The site on this ASCH domain-containing protein from Levilactobacillus poses a problem of mixed chemistry. Its loops place arginines and aspartates among prolines and aromatic rings, so a binder must accommodate both signs of charge while covering nonpolar surface. The binder is an antibody Fv.

Target sequence: MTQSITTIYDDQLPTLLLALHPDATTAVLSGHKILEFRKRFFPRPFQAFVYTTGRGIQFFMRCGAAYQGPAATVAKLGTLVQHSNFAATMHYLGAGSTGIAVPIQATYRLTTTVTLADLRAVAPQVAVPQTYTFLDQPQRAELLTYLTQQSYDLHHQVDWHRRQPMVDALFS

Starting design: VH: QVQLQESGAGLVKPSETLSLTCGVAGGSISGYFWSWIRQPPGKGLEWIGEIYSRGYTYYNPSLKSRVTISVDTSKSQFSLKLSSVTAADTAVYYCAREEIYDGGGPSLAYWGQGTLVTVSS VL: DIQMTQSPSILSASVGDRVTITCRASQSISSYLAWYQQKPGKAPTLVIYDATTLQSGVPSRFSGTESGTEFTLTISSLQPDDFATYYCQQISRPPYTFGQGTKLEIK

Computed backbone of the complex, before any changes:
């Protein structure tokens, strides 16, 4: 059974376009990845269309407020909740830096990948974002409408209640 | 160009509720973050909190138990209520709209003129 | 919460001087810092956002820098219109705290 993103879209949340590498998209859609690590990112709760590098938009997700802290603390959270490689995460974030971990709360896989060509047919100037594109700007209303009309065929909800004690132990 | 204007009672008695409204002209209230900031006379700026459209709110933890921010889209207004006020809540209160650019942080590019609220017997 | 410490609290300078105001964050905030100018009786106005980007309409004599958790606002040649109070604000995560301010006075 497929449904339109409009059925789960929350018009009270900011909507982003952001990019992930193919391995990260695979890990998110399989349920193994529930944190997105960034050096700099949007700190508030949001919903997003996710562009897979080299492919196109493959899913929509809902995210909570970001966890921010020393790179080691952020990397440790990843180890605790998703068994991510501490050293690899530390290498990415950089020792001595602040890290960002964005909690993924729900994912919705699109039935058809929206390619860059499809996006540019609606919004000729659209580009794959380096950090994120804020879609709620008025000049992007046509693009946002087009994206919310896409169908999804797989939904996954992440149980953050069960993981909250791990978060609290690190970010108290 | 968006224009912001604070309004409300300029004198509030201790223990009562401070209530302010920010009128928004020349722009939509939906799709933006709206903030309240205050400044006690002769002192610095204090961020009170924000609201996105009618949904997400975040309040400064120092004020969280006493603050409510809300939106009335039909009147193009957003509001601040601060309960159980004391003399320490005497300040100029500003409303503002956040500008968020692609990949950027929230900056307060549009401010109201400010309105002084005095808490006194 | 992220604490923002500004220095100096008061800075006396003459027209034509180069002045620098410093703001230090208690935690890393990347480039998420804004600078505001406030004249007496007026609302603040945005000068710089994202640590180094000038707001539209702000004169080029204003510049911002960042190094780790230290941020500066520099006015390369002070003009009479620049005597005001300056505030930094971290814009990385709420609460979006301000520094305590730097009053820039005529010497």
């Amino acid at each position: 059974m497929t449904q339109s993103i409009t059925t789960i879209y929350d018009d009270q949340l900011p909507t982003l376009l952001l990019a992930l590498h193919p391995d990260a998209t695979t890990a998110v859609l399989s349920g193994h990845k529930i944190l997105e690590f960034r050096k700099r990112f949007f700190p508030r709760p949001f919903q997003a269309f996710v562009y897979t590098t080299g492919r196109g938009i493959q899913f929509f997700m809902r995210c909570g407020a970001a966890y921010q802290g020393p790179a080691a603390t952020v990397a440790k959270l990843g180890t605790l909740v998703q068994h991510s490689n501490f050293a690899a995460t530390m290498h990415y974030l950089g020792a001595g830096s602040t890290g960002i971990a964005v909690p993924i709360q729900a994912t919705y896989r699109l039935t058809t990948t929206v390619t860059l060509a499809d996006l540019r047919a609606v919004a000729p100037q659209v580009a794959v974002p380096q950090t994120y594109t804020f879609l709620d700007q008025p000049q992007r209303a046509e693009l946002l409408t087009y994206l919310t009309q896409q169908s999804y065929d797989l939904h996954h909800q992440v149980d953050w209640h069960r993981r909250q004690p791990m978060v609290d132990a690190l970010f108290s | 160009q968006v224009q912001l204007q604070e309004s409300g009672a300029g004198l509030v008695k201790p223990s009562e509720t401070l209530s302010l409204t920010c009128g928004v002209a020349g722009g939509s209230i939906s799709g933006y973050f709206w903030s309240w900031i205050r400044q006690p006379p002769g002192k610095g700026l204090e961020w009170i909190g924000e609201i996105y459209s009618r949904g997400y709110t975040y309040y400064n933890p120092s004020l969280k138990s006493r603050v409510t921010i809300s939106v009335d889209t039909s009147k193009s207004q957003f509001s601040l209520k601060l309960s159980s006020v004391t003399a320490a809540d005497t300040a100029v209160y500003y409303c503002a709209r956040e500008e968020i650019y692609d990949g950027g942080g929230p900056s307060l590019a549009y401010w109201g003129q400010g309105t002084l609220v005095t808490v006194s017997s | 919460d992220i604490q923002m410490t500004q220095s100096p609290s008061i800075l006396s300078a003459s027209v034509g001087d180069r002045v620098t105001i410093t703001c230090r964050a208690s935690q890393s905030i990347s480039s998420y810092l804004a600078w505001y100018q406030q004249k007496p009786g007026k609302a603040p106005t945005l000068v710089i956002y994202d640590a180094t980007t000038l707001q539209s309409g702000v004169p080029s004599r204003f510049s911002g820098t960042e190094s780790g958790t230290e941020f500066t606002l520099t006015i390369s040649s002070l003009q009479p219109d620049d005597f005001a109070t300056y505030y930094c604000q971290q814009i990385s995560r709420p609460p979006y705290t301000f520094g305590q301010g730097t009053k820039l006075e005529i010497k």

All structures and effects on binding are computed predictions, not measurements. Binder residues are marked heavy or light and numbered sequentially along each chain; unmarked residues belong to the target.

Step 1 combines heavy F33→E, heavy E98→Q and light R93→L. The phenylalanine rests against P14, F42 and R44, the glutamate pairs with R44, and the arginine hydrogen-bonds to Q68. We'd expect binding to be far weaker than the starting design's, which remains the running best. No reliable placement emerges, but altering both partners of R44 is a plausible cause.

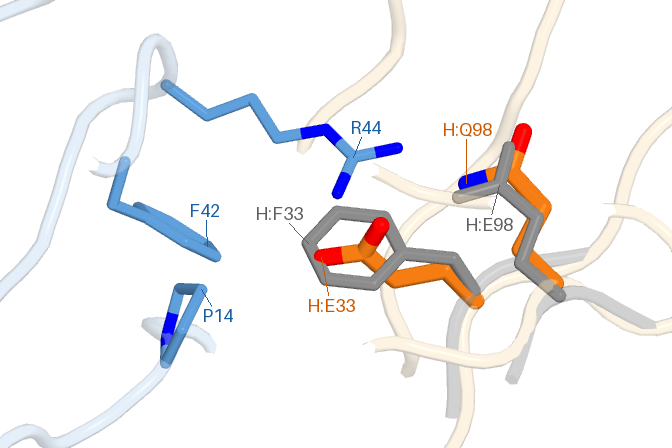
Heavy F33→E and E98→Q, overlaid on the earlier pose near P14, F42 and R44, with old side chains gray, new ones orange and target residues blue. Here and below, any dashes link polar atoms that lie close in one sampled model; the text goes by what most predictions agree on, which may be fewer bonds.

Step 2 makes heavy Y56→R, Y58→N and E98→V. The first tyrosine touches P45, the second has no stable contact, and the glutamate pairs with R44. In prediction, this looks like neither a better nor a worse binder than the running best, and it is not kept. Heavy R56 forms a salt bridge with D10 and lies against Q12 and L13, while heavy V98 only grazes R44. One ion pair may offset the loss of another.

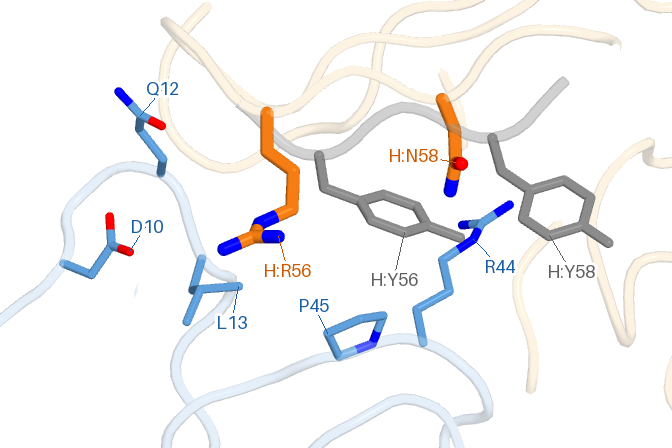
Heavy Y56→R and Y58→N, with D10, Q12, L13 and P45.

Step 3 introduces heavy Y52→L, heavy G55→H and light R93→S. The tyrosine covers Q12, L13 and P14 and hydrogen-bonds to D136, the glycine skims Q12, and the arginine bonds to Q68. The variant is predicted to lose much of its affinity. Its position is uncertain, though leucine may be a poor substitute for a broad ring.

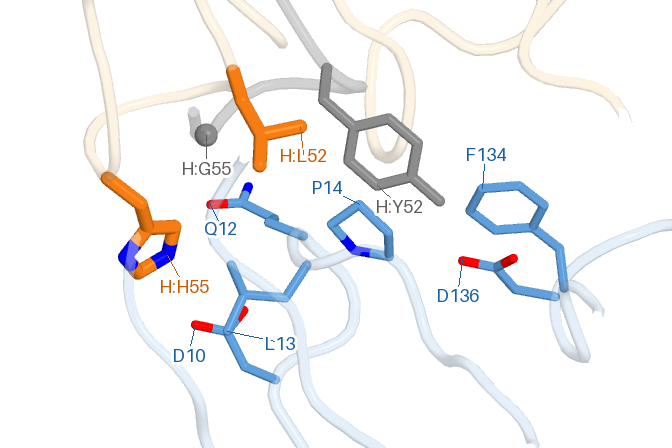
Heavy Y52→L and G55→H, with Q12, L13, P14 and D136.

Step 4 makes heavy E50→Y, Y52→F and Y56→R. The old residues respectively pair with R44, contact Q12 through P14 and D136, and touch P45. As modelled, this binder far outbinds the running best and replaces it, carrying all three mutations forward. Heavy Y50 lies against R44, heavy F52 keeps the ring's packing without the hydrogen bond, and heavy R56 pairs with D10 alongside Q12 and L13. An aromatic face may suit the flat guanidinium of R44, which already has heavy E98 as a counter-charge, but no single mutation can be credited.

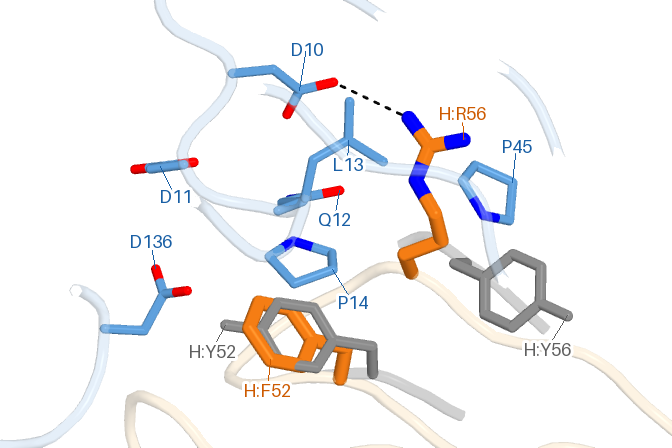
Heavy Y52→F and Y56→R, with D10, Q12, L13, P14 and D136.

Step 5 tests heavy D102→W, G104→I and P106→V. The aspartate contacts T133, bonds to the F134 backbone and pairs with R140; the glycine backbone bonds to Y132; the proline covers F42 through R44. We'd expect weaker binding than the running best's. Heavy W102 meets Q130 instead, the other two make only glancing contact, and heavy G103 loses its backbone bond to Y132. Added bulk probably unsettles the loop.

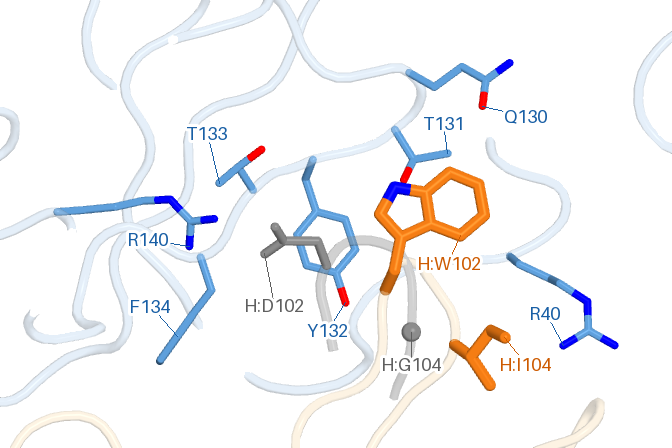
Heavy D102→W and G104→I, with Q130, Y132, F134 and R140.

Step 6 combines heavy G55→H, heavy E98→Q and light S28→N. The glycine skims Q12, the glutamate pairs with R44, and the serine touches G69 and bonds to T98. The modelled variant looks like a worse binder than the running best. It docks differently, with heavy Q98 bonding to D23 and the other two making no lasting contact. The shift obscures the cause.

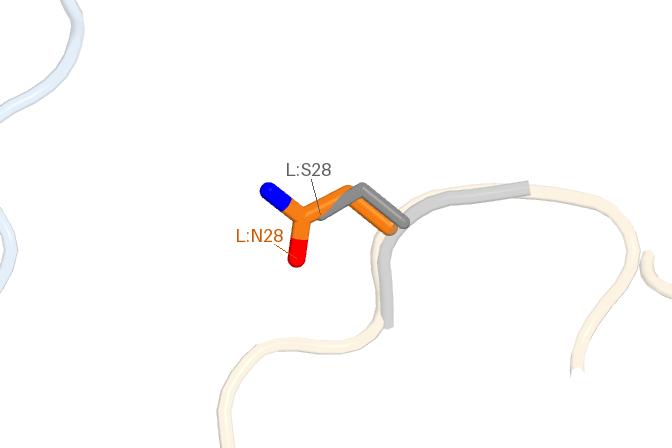
Light S28→N, with the old binder overlaid on the new pose and no target residue near enough to draw.

Step 7 makes heavy F33→G, Y50→N and G103→I. Both rings touch R44, the first also P14 and F42, and the glycine bonds to Y132 backbone to backbone. The prediction is that affinity will fall sharply. No dependable complex results; removing both rings probably leaves R44 poorly covered.

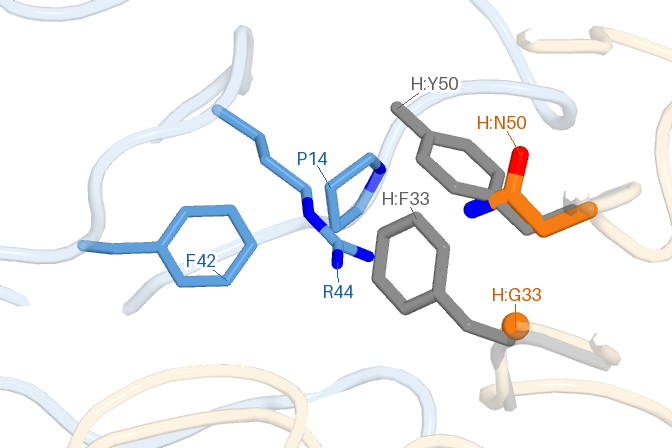
Heavy F33→G and Y50→N, overlaid on the earlier pose near P14, F42 and R44.

Step 8 introduces heavy Y58→N, light I91→L and light S92→A. The tyrosine has no stable contact, the isoleucine brushes P43 and R44, and the serine bonds to Q68. This binder is computed to outbind the running best, and all three mutations are kept. The first two positions engage the target no more than before, and light A92 bonds to Q68 through its backbone. Nearby, light S30 gains contact with T98, light Y32 with target I100, and light R93 with Q68, suggesting that the light chain settles more closely.

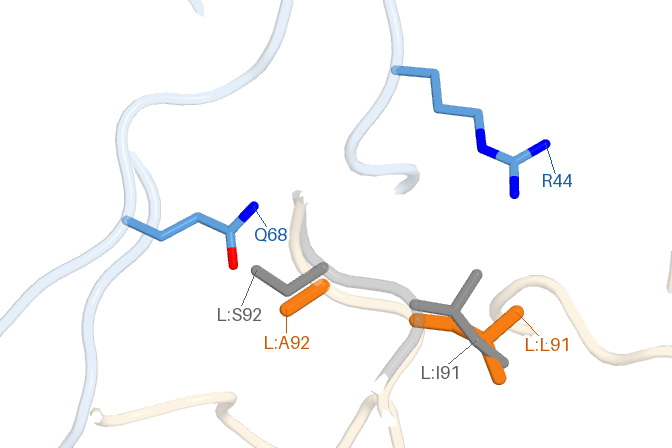
Light S92→A and I91→L, with R44 and Q68.

Step 9 makes heavy F52→M, D102→P and G103→Q. The ring covers Q12 through P14 and D136, while the other two hold Y132 through F134 and R140. We'd expect far weaker binding than the running best's. The new contacts are unresolved, but proline cannot pair with R140 and may distort the loop.

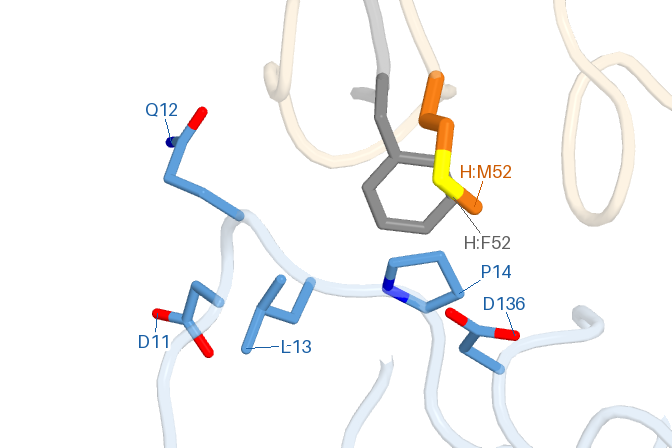
Heavy F52→M, with Q12, L13, P14 and D136.

Step 10 tests heavy G31→S, F33→R and Y101→R. The glycine grazes D136, the phenylalanine covers P14, F42 and R44, and the tyrosine brushes Y132 and F134. In prediction, this looks like a worse binder than the running best. Heavy S31 and heavy R101 stay peripheral. Heavy R33 loses F42 and brings positive charge close to R44, which no longer rests against heavy Y50. Repulsion is a likely contributor.

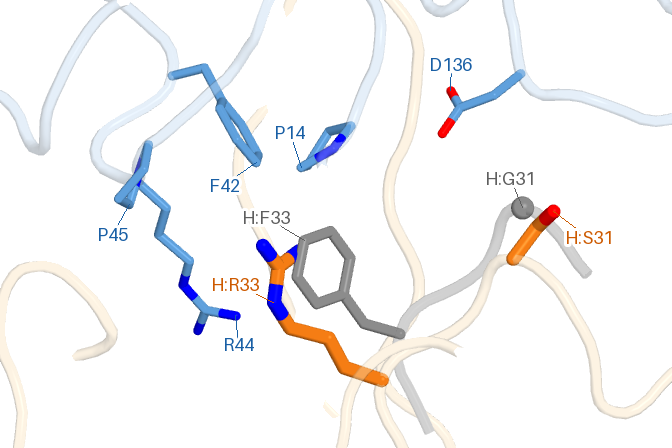
Heavy F33→R and G31→S, with P14, F42, R44 and D136.

Step 11 combines heavy Y50→E, I100→F and D102→W. The tyrosine touches R44, the isoleucine F134 and Q137, and the aspartate T133, F134 and R140. A large loss of affinity is predicted. Heavy E50 pairs with R44, heavy F100 meets F42 and F134, and heavy W102 meets P129 and T133. The new packing apparently cannot replace the loop's lost polar contacts, including the bond from heavy G103 to Y132.

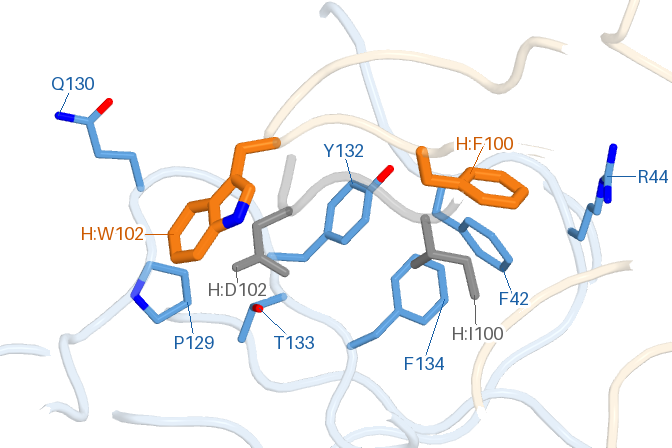
Heavy D102→W and I100→F, with F42, P129, T133 and F134.

Step 12 introduces heavy F52→N, heavy G104→A and light Y96→F. The phenylalanine covers Q12 through P14 and D136, the glycine bonds to Y132, and the tyrosine both touches and hydrogen-bonds to R44. As modelled, this binder greatly underperforms the running best. It cannot be placed reliably, and disruption at any of these sites could be responsible.

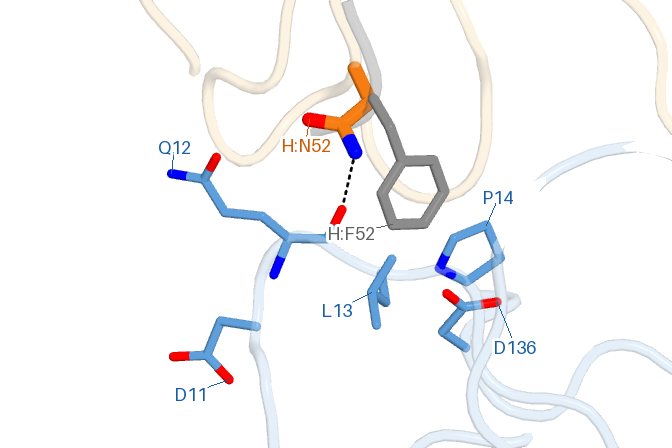
Heavy F52→N, with Q12, L13, P14 and D136.

Step 13 makes heavy G55→M, R56→L and D102→R. The glycine skims Q12; the arginine lies along Q12 and L13, now without a steady D10 pairing; the aspartate holds T133, F134 and R140. We'd expect much weaker binding than the running best's. Heavy M55 and heavy L56 make only faint contact, heavy R102 disengages, and heavy G103 loses its bond to Y132. As with tryptophan, losing the short acid may loosen the loop, and R140 may also repel arginine.

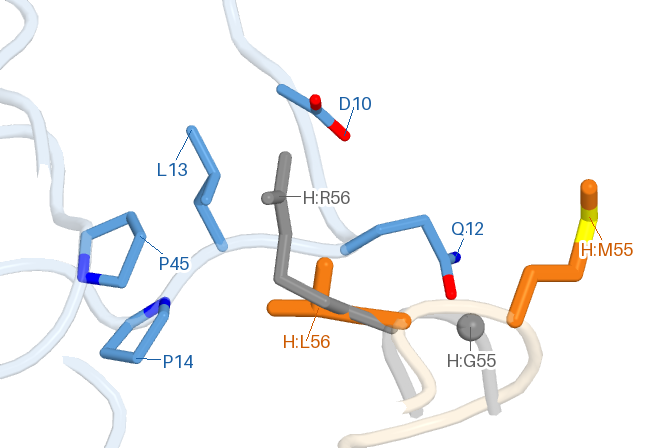
Heavy R56→L and G55→M, with D10, Q12, L13 and P14.

Step 14 tests heavy F33→Q, Y50→D and R56→L, replacing the two rings on R44 and the arginine on Q12 and L13. The modelled variant looks like a far worse binder than the running best. Heavy Q33 hydrogen-bonds to R44, heavy D50 finds no stable partner, and heavy L56 scarcely reaches the surface. Polar groups alone seem not to replace packing around R44.

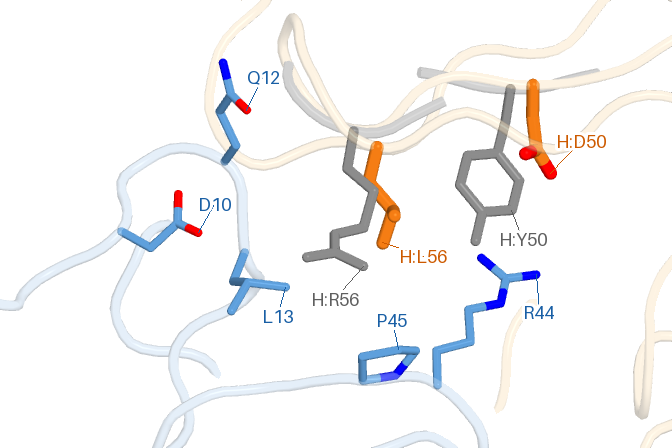
Heavy R56→L and Y50→D, with Q12, L13, R44 and P45.

Step 15 combines heavy Y50→E, F52→Y and I100→V. The tyrosine touches R44, the phenylalanine Q12 through P14 and D136, and the isoleucine F134 and Q137. The variant is predicted to lose affinity. Heavy E50 pairs with R44 and heavy Y52 bonds to D136, but heavy V100 lacks the backbone bond to Q137, and heavy P106 leaves R44. Lost packing may outweigh the restored polar contacts.

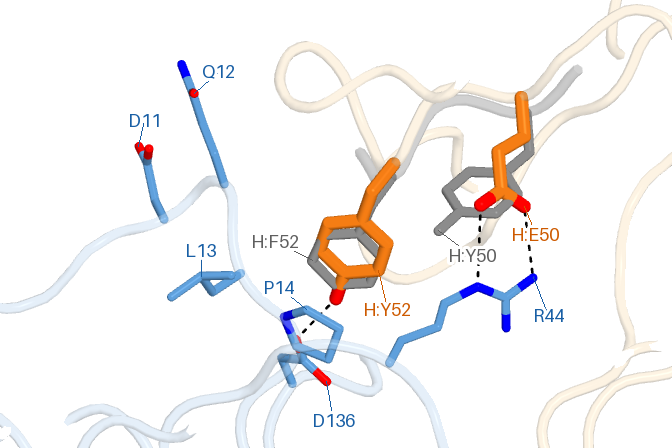
Heavy F52→Y and Y50→E, with Q12, P14, R44 and D136.

Step 16 makes heavy Y50→E, F52→Y and R56→Y, returning to the starting residues at positions touching R44, Q12 through P14 and D136. This binder is computed to underperform the running best by a wide margin. The R44 salt bridge and D136 hydrogen bond return, and heavy Y56 meets P45 and the Q12 backbone, while heavy P106, light Y32 and light R93 lose contacts. The larger drop than in step 15 suggests that heavy R56 helps, although the variants also differ at heavy position 100.

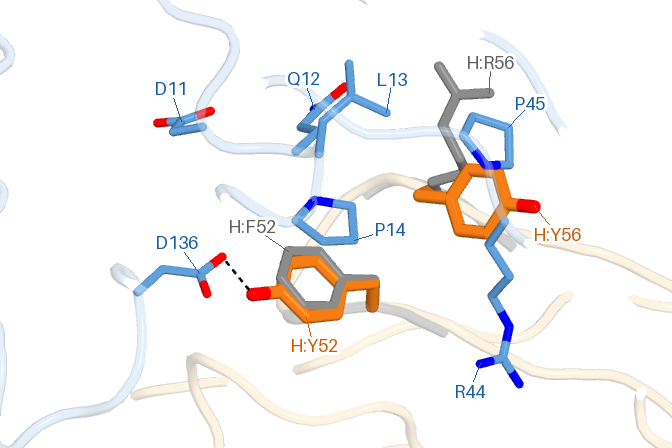
Heavy F52→Y and R56→Y, with Q12, L13, P45 and D136.

The overall best is the step 8 design, predicted to bind far better than the start, with a confidently modelled interface. It carries heavy E50→Y, Y52→F, Y56→R and Y58→N, and light I91→L and S92→A.

Final design: VH: QVQLQESGAGLVKPSETLSLTCGVAGGSISGYFWSWIRQPPGKGLEWIGYIFSRGRTNYNPSLKSRVTISVDTSKSQFSLKLSSVTAADTAVYYCAREEIYDGGGPSLAYWGQGTLVTVSS VL: DIQMTQSPSILSASVGDRVTITCRASQSISSYLAWYQQKPGKAPTLVIYDATTLQSGVPSRFSGTESGTEFTLTISSLQPDDFATYYCQQLARPPYTFGQGTKLEIK

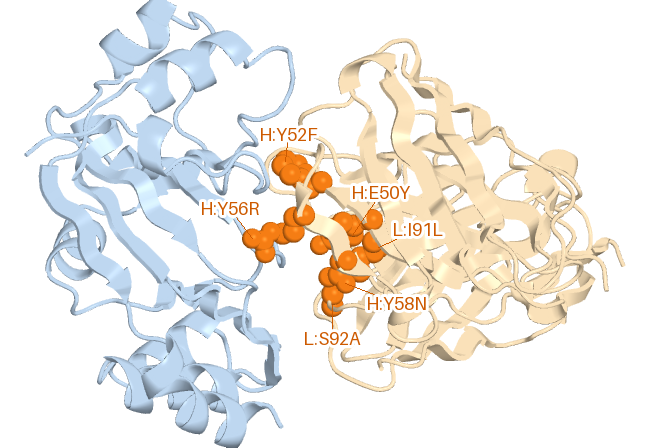
The final complex, with the target pale blue, the binder pale orange and side chains that differ from the start as orange spheres.

Because mutations come in groups, preferences at single positions remain inferences. The predictions favor surrounding R44 with aromatic rings at heavy 33, heavy 50 and light 96, with heavy E98 as the counter-charge. On the Q12 to P14 loop, they favor phenylalanine at heavy 52 and arginine at heavy 56. Along Y132 to R140, they favor heavy I100, a short acid at heavy 102, and glycines at heavy 103 and 104 for backbone hydrogen bonds. Light D50 pairs with R40, while light S28, Y32, A92 and R93 hold the region around Q68 and T98. The predictions disfavor combinations that put positive charge beside R44, exchange the rings for small or polar side chains, or crowd heavy 102 to 104 with bulk.